Substitutions in a nanobody against a PadR family regulator

A tryptophan on a strand of the target, a PadR family transcriptional regulator from Myxococcota, offered a broad aromatic face to the 125-residue nanobody studied here. All structures and binding effects were computed, not measured, and may be mistaken.

Target: MQDDLHKEASAWRSQLRKGTLELAVLLLLRRGRRYGLEIVDVLNEAGLGISEGSIYPLLSRLKAEKKVTTEWVQAEAGHAHKYYELTDHGRQTCSLLLEAWRDYVAAFDRLAGKKG

Starting nanobody: QVQLVESGGGSVQAGGSLRLSCAASGQTSILIVMGWFRQAPGKEREGVAALDTDDGGAYYADSVKGRFTVSLDNAKNTVYLQMNSLKPEDTALYYCAAISRGSFSLSDHGYFDYWGQGTQVTVSA

Predicted starting complex, target first:
């Protein structure tokens, strides 16, 4: 019974992370351009638990939707990283999604009995 | 799950040309970089050329700049290596390689997750 509850909570967190990953990435890029592994590291440090397998398909989609642009930058020792930077469209998307998220959280807080 | 299959290897005299092909199959939409490595007998595997599958940006090892060209046919999910002005030093087993990450180095084959079986190129004096 305890194991079933932990599995249910884990599944819920996974769905929540999946549903909010775009907003999380846009918020991070709003602070500055980043490359994919850097994005994974920062989001994991924030407790969001994101894999490389999740991030790169999302980044490719964001580029296709013209929310980001990309540039390869050569680092030390001949390493290259593909950096992602928000476009104006990406910044507008980020703002709209963040407002929608704040409204959603406020609605849940009301259901949970928090005072306004 | 990506499979890479090379073709086009063979024997040629110094100064000649060859074109290698690498056909990708499976979940090819996850690939961000495709490229070529080579390994001569008794030597370490070294990067030759790589290309971003989205914007076509190409990168070359110094030893092949100006002689080799990497290109992509998106419709066929196939990357090519055009090798001109071949030298005996270019003799090696040539591997196609790919990654699904946005970071790589031609100096570090460890960045590449997917590998072909290799195709032999032999350049005689």
């Amino acid at each position: 019974m305890q194991d079933d509850l932990h599995k249910e909570a884990s599944a819920w967190r996974s769905q929540l992370r999946k549903g909010t990953l775009e907003l999380a990435v846009l918020l991070l890029l709003r602070r500055g351009r980043r490359y994919g592994l850097e994005i994974v590291d920062v989001l994991n440090e924030a407790g969001l638990g994101i894999s490389e397998g999740s991030i790169y398909p999302l980044l490719s989609r964001l580029k296709a939707e013209k929310k980001v642009t990309t540039e390869w930058v050569q680092a030390e020792a001949g390493h290259a990283h593909k950096y992602y930077e928000l476009t104006d469209h990406g910044r507008q998307t980020c703002s709209l999604l963040l407002e929608a998220w704040r409204d959603y959280v406020a609605a849940f807080d009301r259901l949970a009995g928090k005072k306004g | 799950q990506v499979q890479l299959v090379e073709s086009g290897g063979g024997s040629v005299q110094a100064g000649g040309s060859l074109r290698l092909s690498c056909a990708a199959s499976g979940q090819t939409s996850i690939l961000i970089v495709m490229g070529w490595f080579r390994q001569a007998p008794g030597k370490e595997r070294e990067g030759v050329a790589a290309l971003d599958t989205d914007d076509g940006g190409a990168y070359y090892a110094d030893s092949v700049k100006g002689r080799f060209t990497v290109s992509l046919d998106n419709a066929k999910n196939t990357v090519y290596l055009q090798m001109n002005s071949l030298k005996p030093e270019d003799t090696a087993l040539y591997y196609c390689a790919a990654i699904s990450r946005g970071s790589f180095s031609l100096s570090d084959h460890g960045y590449f997750d997917y590998w072909g079986q290799g195709t032999q190129v032999t350049v005689s004096a």

Numbering is sequential along each chain, not by an antibody scheme. That tryptophan, W72, shared the site with the target's strand residues G78 to K82 and helical residues E52, Y56 and K63. Every substitution was made in the binder, on the current lead, and judged against that lead.

Step 1. The substitutions were Y to T at position 59 (CDR2) and R to M at position 101 (CDR3). Y59 had rested on target W72, and R101 on target E52 and Y56. This form was predicted to grip the target less tightly. No reliable pose emerged, so neither the lost ring nor the lost charge could be singled out.

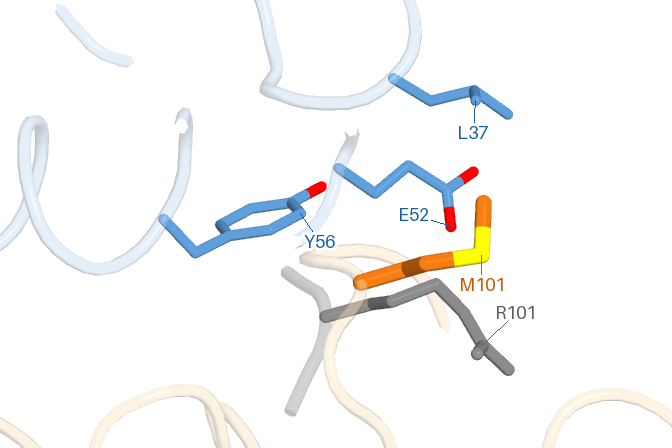
R to M at position 101 near target L37, E52 and Y56, with the old side chain gray, the new one orange and target residues blue. Only one of the repeated predictions is pictured each time, with dashes for its possible hydrogen bonds; only those that persist from model to model count as bonds in the text.

Step 2. I to L at position 32 (CDR1) came with G to L at position 102 (CDR3). I32 had touched target Y56, while G102's backbone hydrogen-bonded to target Y56 and K82. The predicted consequence was weakened binding. The pose became uncertain; leucine may have crowded the backbone contact at 102.

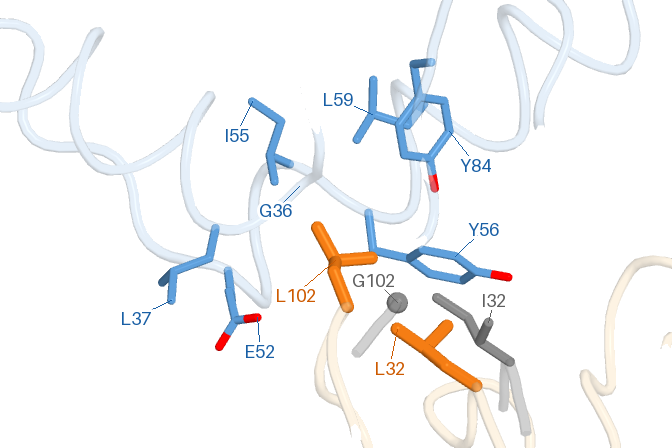
G to L at position 102 and I to L at position 32, near target L37, E52, Y56 and Y84.

Step 3. D to L at position 52 (CDR2) accompanied R to Y at position 101. Binder D52 had hydrogen-bonded to target W72 and formed a salt bridge with target K82; R101 lay against target E52 and Y56. The computed verdict was reduced binding. The binder could not be placed with confidence, perhaps because both substitutions removed charges complementary to the target's.

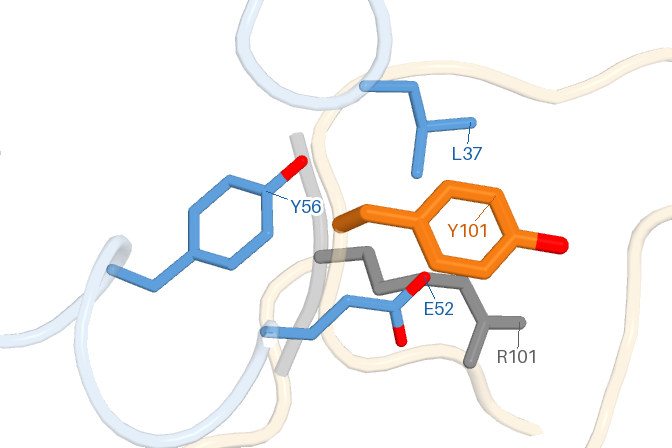
R to Y at position 101, with target L37, E52 and Y56.

Step 4. D to N at position 55 (CDR2) was paired with F to L at position 104 (CDR3). D55 had only grazed target K63, T70 and W72; F104 lay on target W72 and A80, bonding backbone to backbone with the latter. With these, the modelled binder appeared to bind less tightly. No dependable pose remained, though leucine plausibly covered the tryptophan less well.

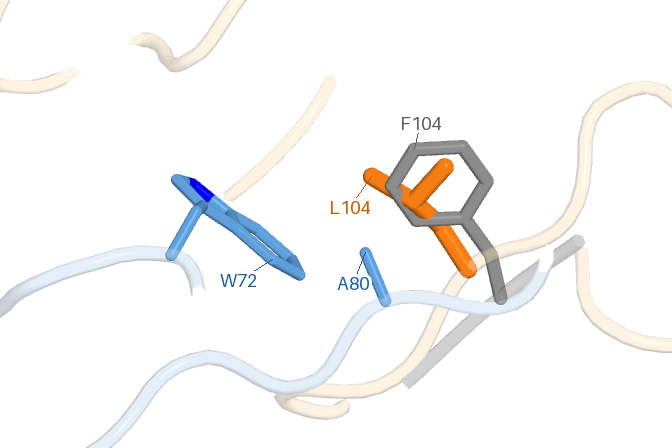
F to L at position 104, with target W72 and A80.

Step 5. The substitutions were G to F at position 57 (CDR2) and D to G at position 113 (CDR3), neither previously in steady contact. This form was predicted to grip more tightly and became the current lead. F57 settled on target W72, binder Y59 shifted from there to target Q74, and R101 gained a salt bridge with target E52. G113 made no steady contact, so the added ring seemed the likelier contributor.

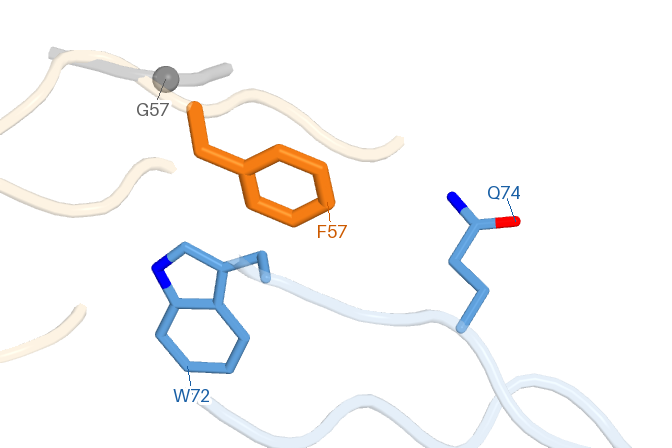
G to F at position 57, with target W72 and Q74.

Step 6. G to Y at position 102 replaced the glycine whose backbone bonded to target Y56 and K82. The predicted consequence was greatly weakened binding. Y102 kept the K82 backbone bond, lost the Y56 bond, and pressed against target Y56, W72 and K82; binder D54 and D55 gained salt bridges to K82. These contacts did not explain so large a loss, but the ring may have been too bulky.

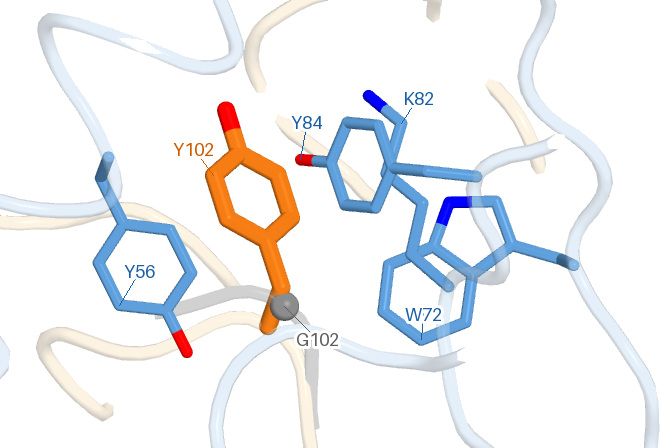
G to Y at position 102, with target Y56, W72, K82 and Y84.

Step 7. F to G at position 57 came with S to H at position 100 (CDR3). F57 had covered target W72, and S100 had brushed target Y56. The computed verdict was reduced binding. G57 had no steady contact, binder Y59 left target Q74, and H100 only skimmed target E52 and Y56. Uncovering the tryptophan was the likely cost.

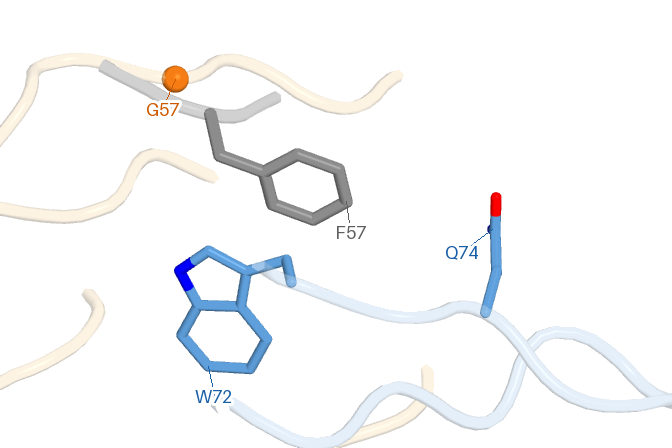
F to G at position 57, with target W72 and Q74.

Step 8. S to H at position 100 was combined with G to A at position 102. S100 had brushed target Y56, and G102 had bonded to target Y56 and K82. With these, the modelled binder appeared to bind more tightly, and both were kept. H100 hydrogen-bonded to target E52, while A102 nestled against target Y56, W72 and K82, keeping the K82 backbone bond. Binder D54 and D55 gained salt bridges to K82, and R101 reached target L37. A methyl group probably fitted where larger groups had not, though H100 may have shared the credit.

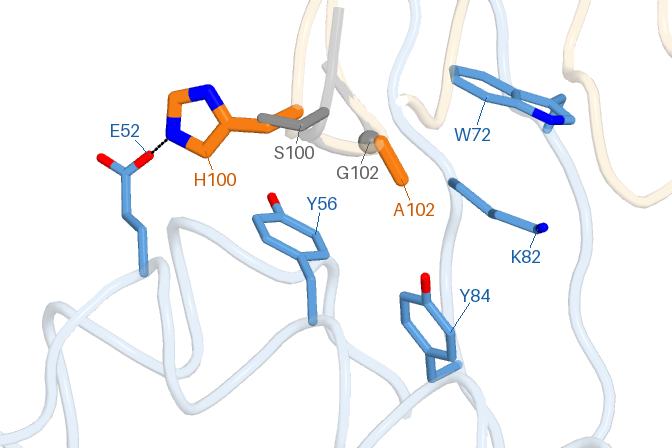
G to A at position 102 and S to H at position 100, with target E52, Y56, W72 and K82.

Step 9. I to F at position 32 altered a residue resting on target Y56. This form was predicted to grip less tightly. F32 still touched Y56, and binder Y111 gained a hydrogen bond to target H79, so the contacts left the decline unexplained.

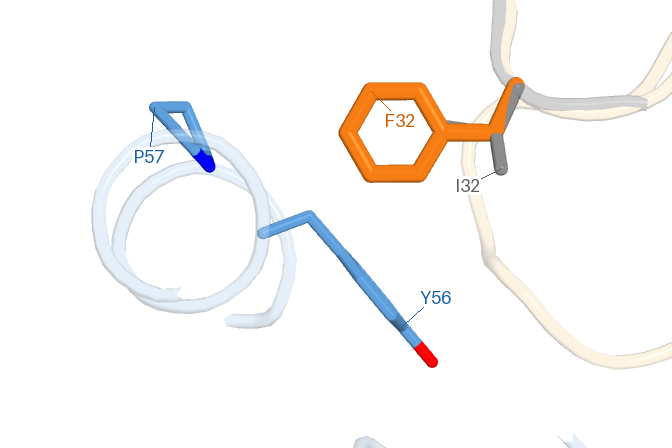
I to F at position 32, with target Y56 and P57.

Step 10. D to Q at position 54 (CDR2) accompanied H to I at position 100. D54 had formed salt bridges with target K63 and K82, and H100 a hydrogen bond with target E52. The predicted consequence was weakened binding. Q54 merely grazed target S60 and K82, and I100 target Y56. Losing either polar interaction could have accounted for it.

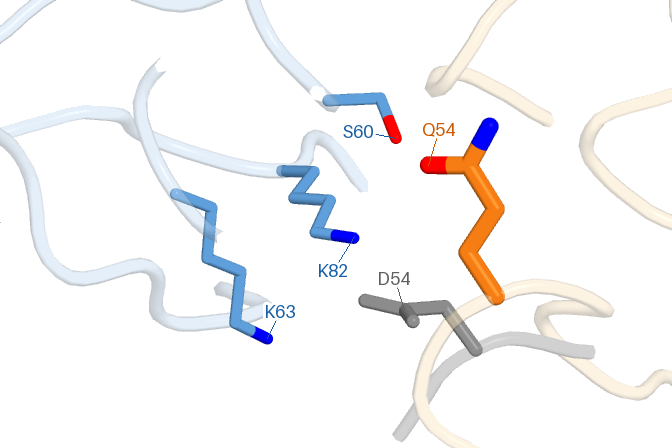
D to Q at position 54, with target S60, K63 and K82.

Step 11. D to Y at position 52 was paired with A to T at position 102. Binder D52 had engaged target W72 and K82; A102 sat against both and target Y56. The computed verdict was sharply reduced binding. No trustworthy pose was found. Both replacements added bulk beside K82, and one removed its acidic partner; either might have been responsible.

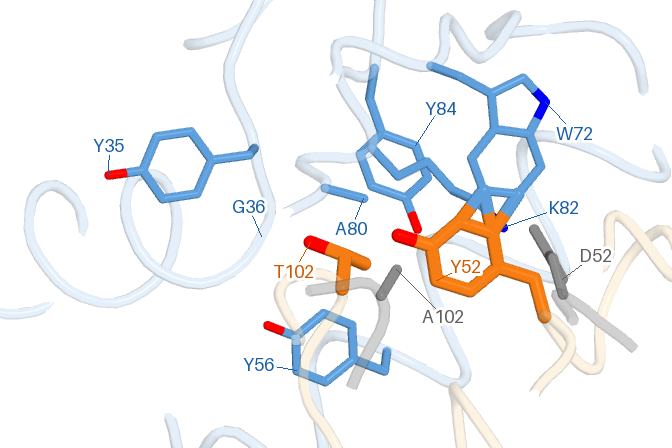
A to T at position 102 and D to Y at position 52, with target Y56, W72, A80 and K82.

Step 12. Y to L at position 59 changed a residue by then lying on target Q74 and G78. With it, the modelled binder appeared to bind more tightly and became the current lead. L59 kept the Q74 contact, and binder F57 moved from Q74 toward target A80. Binder F104 lost its packing against A80, and L106 a backbone bond to target G78. The smaller side chain may have let F57 seat better, but the contacts gave no clear reason.

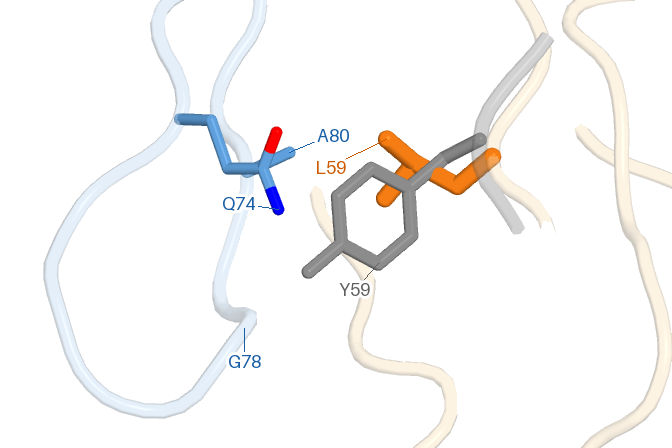
Y to L at position 59, with target Q74, G78 and A80.

Step 13. The substitutions were D to E at position 54 and I to T at position 99 (CDR3). D54 had bridged target K63 and K82; I99 had no steady contact. This form was predicted to grip more tightly, and both were carried forward. E54 kept the salt bridges and also lay along K63, while T99 stayed clear. Binder H100 settled against target E52 and Y56, and D108 against target H79, though A102 lost its W72 contact and a Y56 bond. Glutamate's longer reach plausibly helped, but was not tested alone.

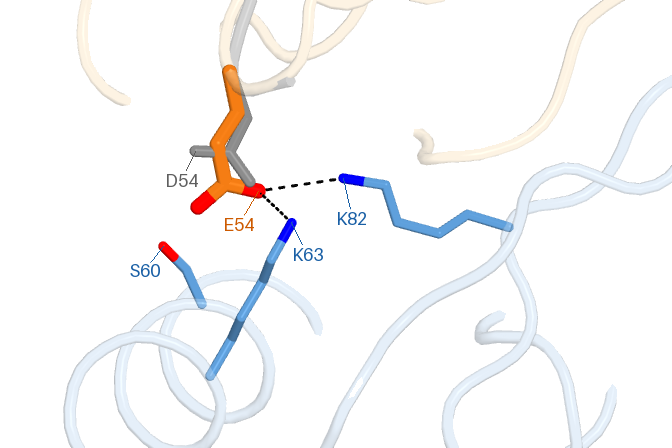
D to E at position 54, with target S60, K63 and K82.

Step 14. F to Y at position 57 came with Y to E at position 111 (CDR3). F57 had covered target W72, and Y111 had rested on and hydrogen-bonded to target H79. The predicted consequence was roughly preserved binding, and the current lead stayed. Y57 touched target W72 and A80, and E111 kept the H79 bond, though H100 and D108 lost some packing. Retaining a ring at 57 and a polar group at 111 may have sufficed.

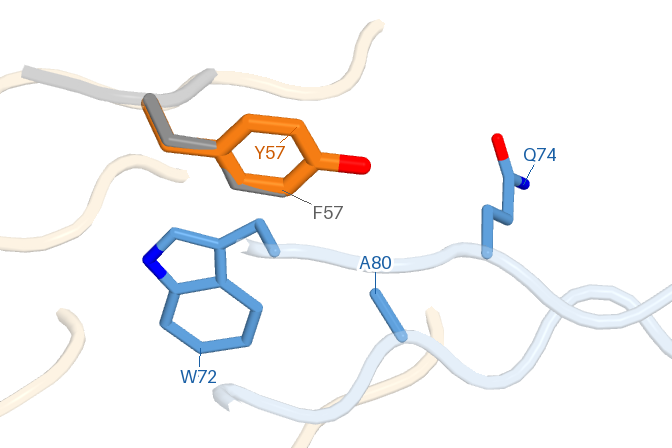
F to Y at position 57, with target W72, Q74 and A80.

Step 15. E to Y at position 54 accompanied S to I at position 105 (CDR3). E54 had paired with target K63 and K82; S105 had touched target H79 and hydrogen-bonded to the backbone of target G78. The computed verdict was greatly reduced binding. Y54 made no steady contact, I105 touched H79 without the G78 bond, and binder D108 and Y111 left H79. New contacts from binder D55, L59 and L106 apparently could not offset the lost polar ones.

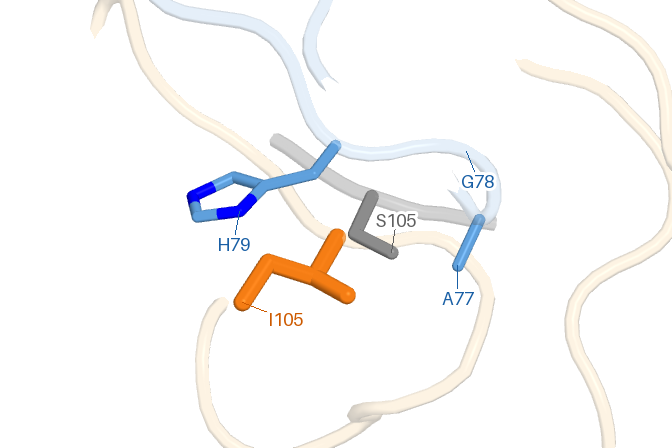
S to I at position 105, with target A77, G78 and H79.

Step 16. D to P at position 52 was paired with R to S at position 101. Binder D52 had engaged target W72 and K82; R101 had spanned target L37 and Y56 and formed a salt bridge with target E52. With these, the modelled binder appeared to bind less tightly. P52 merely rested on W72, S101 hydrogen-bonded to target E52 and Y56, and binder D55 and H100 lost their bonds to K82 and E52, respectively. Neutral contacts probably replaced the salt bridges poorly.

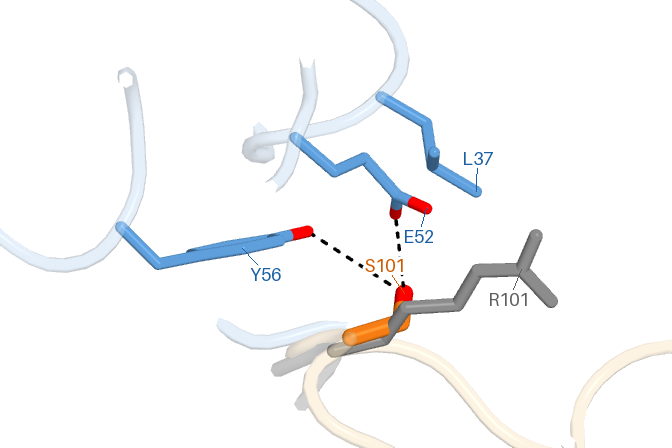
R to S at position 101, with target L37, E52 and Y56.

Step 17. R to H at position 101 came with Y to F at position 111. R101 had contacted target L37, E52 and Y56, and Y111's hydroxyl had bonded to target H79. This form was predicted to grip less tightly. H101 kept L37 but lost Y56 and offered E52 only a hydrogen bond; F111 touched H79 without bonding. The missing charge, the missing hydroxyl or both likely mattered.

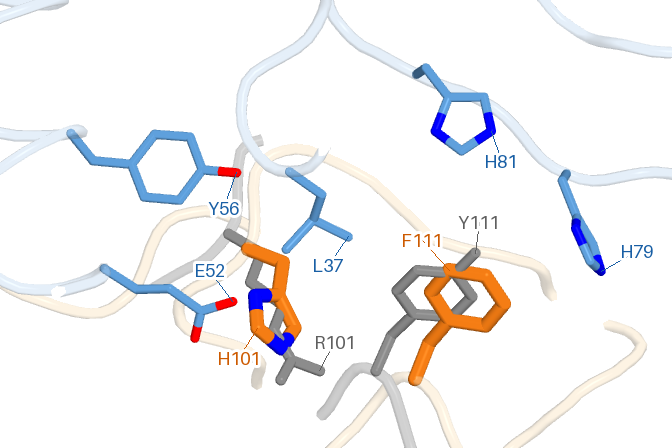
R to H at position 101 and Y to F at position 111, with target L37, E52, Y56 and H79.

The best design was the lead from step 13, carrying E54, F57, L59, T99, H100, A102 and G113. It was predicted to bind far better than the start, with a confidently modelled interface.

Final nanobody: QVQLVESGGGSVQAGGSLRLSCAASGQTSILIVMGWFRQAPGKEREGVAALDTEDGFALYADSVKGRFTVSLDNAKNTVYLQMNSLKPEDTALYYCAATHRASFSLSDHGYFGYWGQGTQVTVSA

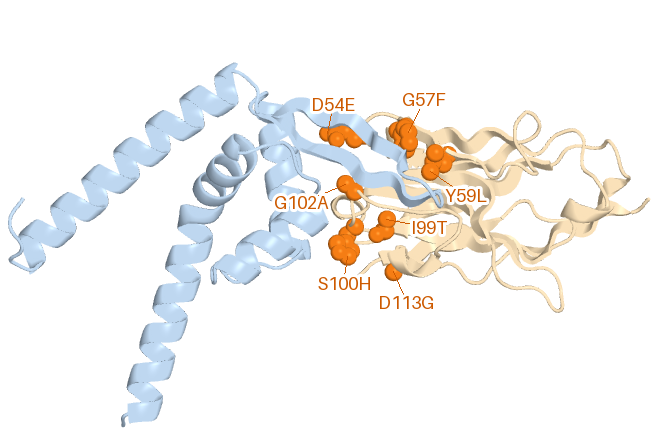
The final complex, target pale blue and binder pale orange, with side chains that differ from the start as orange spheres.

Although most substitutions were tested in pairs, the predictions favored a consistent pattern. Target W72 suited hydrophobic cover from binder V33, F104 and an aromatic ring at 57, with leucine preferred to tyrosine nearby at 59. Target K63 and K82 suited acids at binder positions 52, 54 and 55. Around target E52 and Y56, the binder did best with R101, H100 and I32. Binder A102 and F104 bonded to the target strand's backbone, while polar side chains at 103, 105 and 111 engaged target H81, G78 and H79. The predictions disfavored anything larger than alanine at 102, phenylalanine at 32, and designs that gave up the charge at 52, 54 or 101 or the hydrogen bonds at 105 or 111.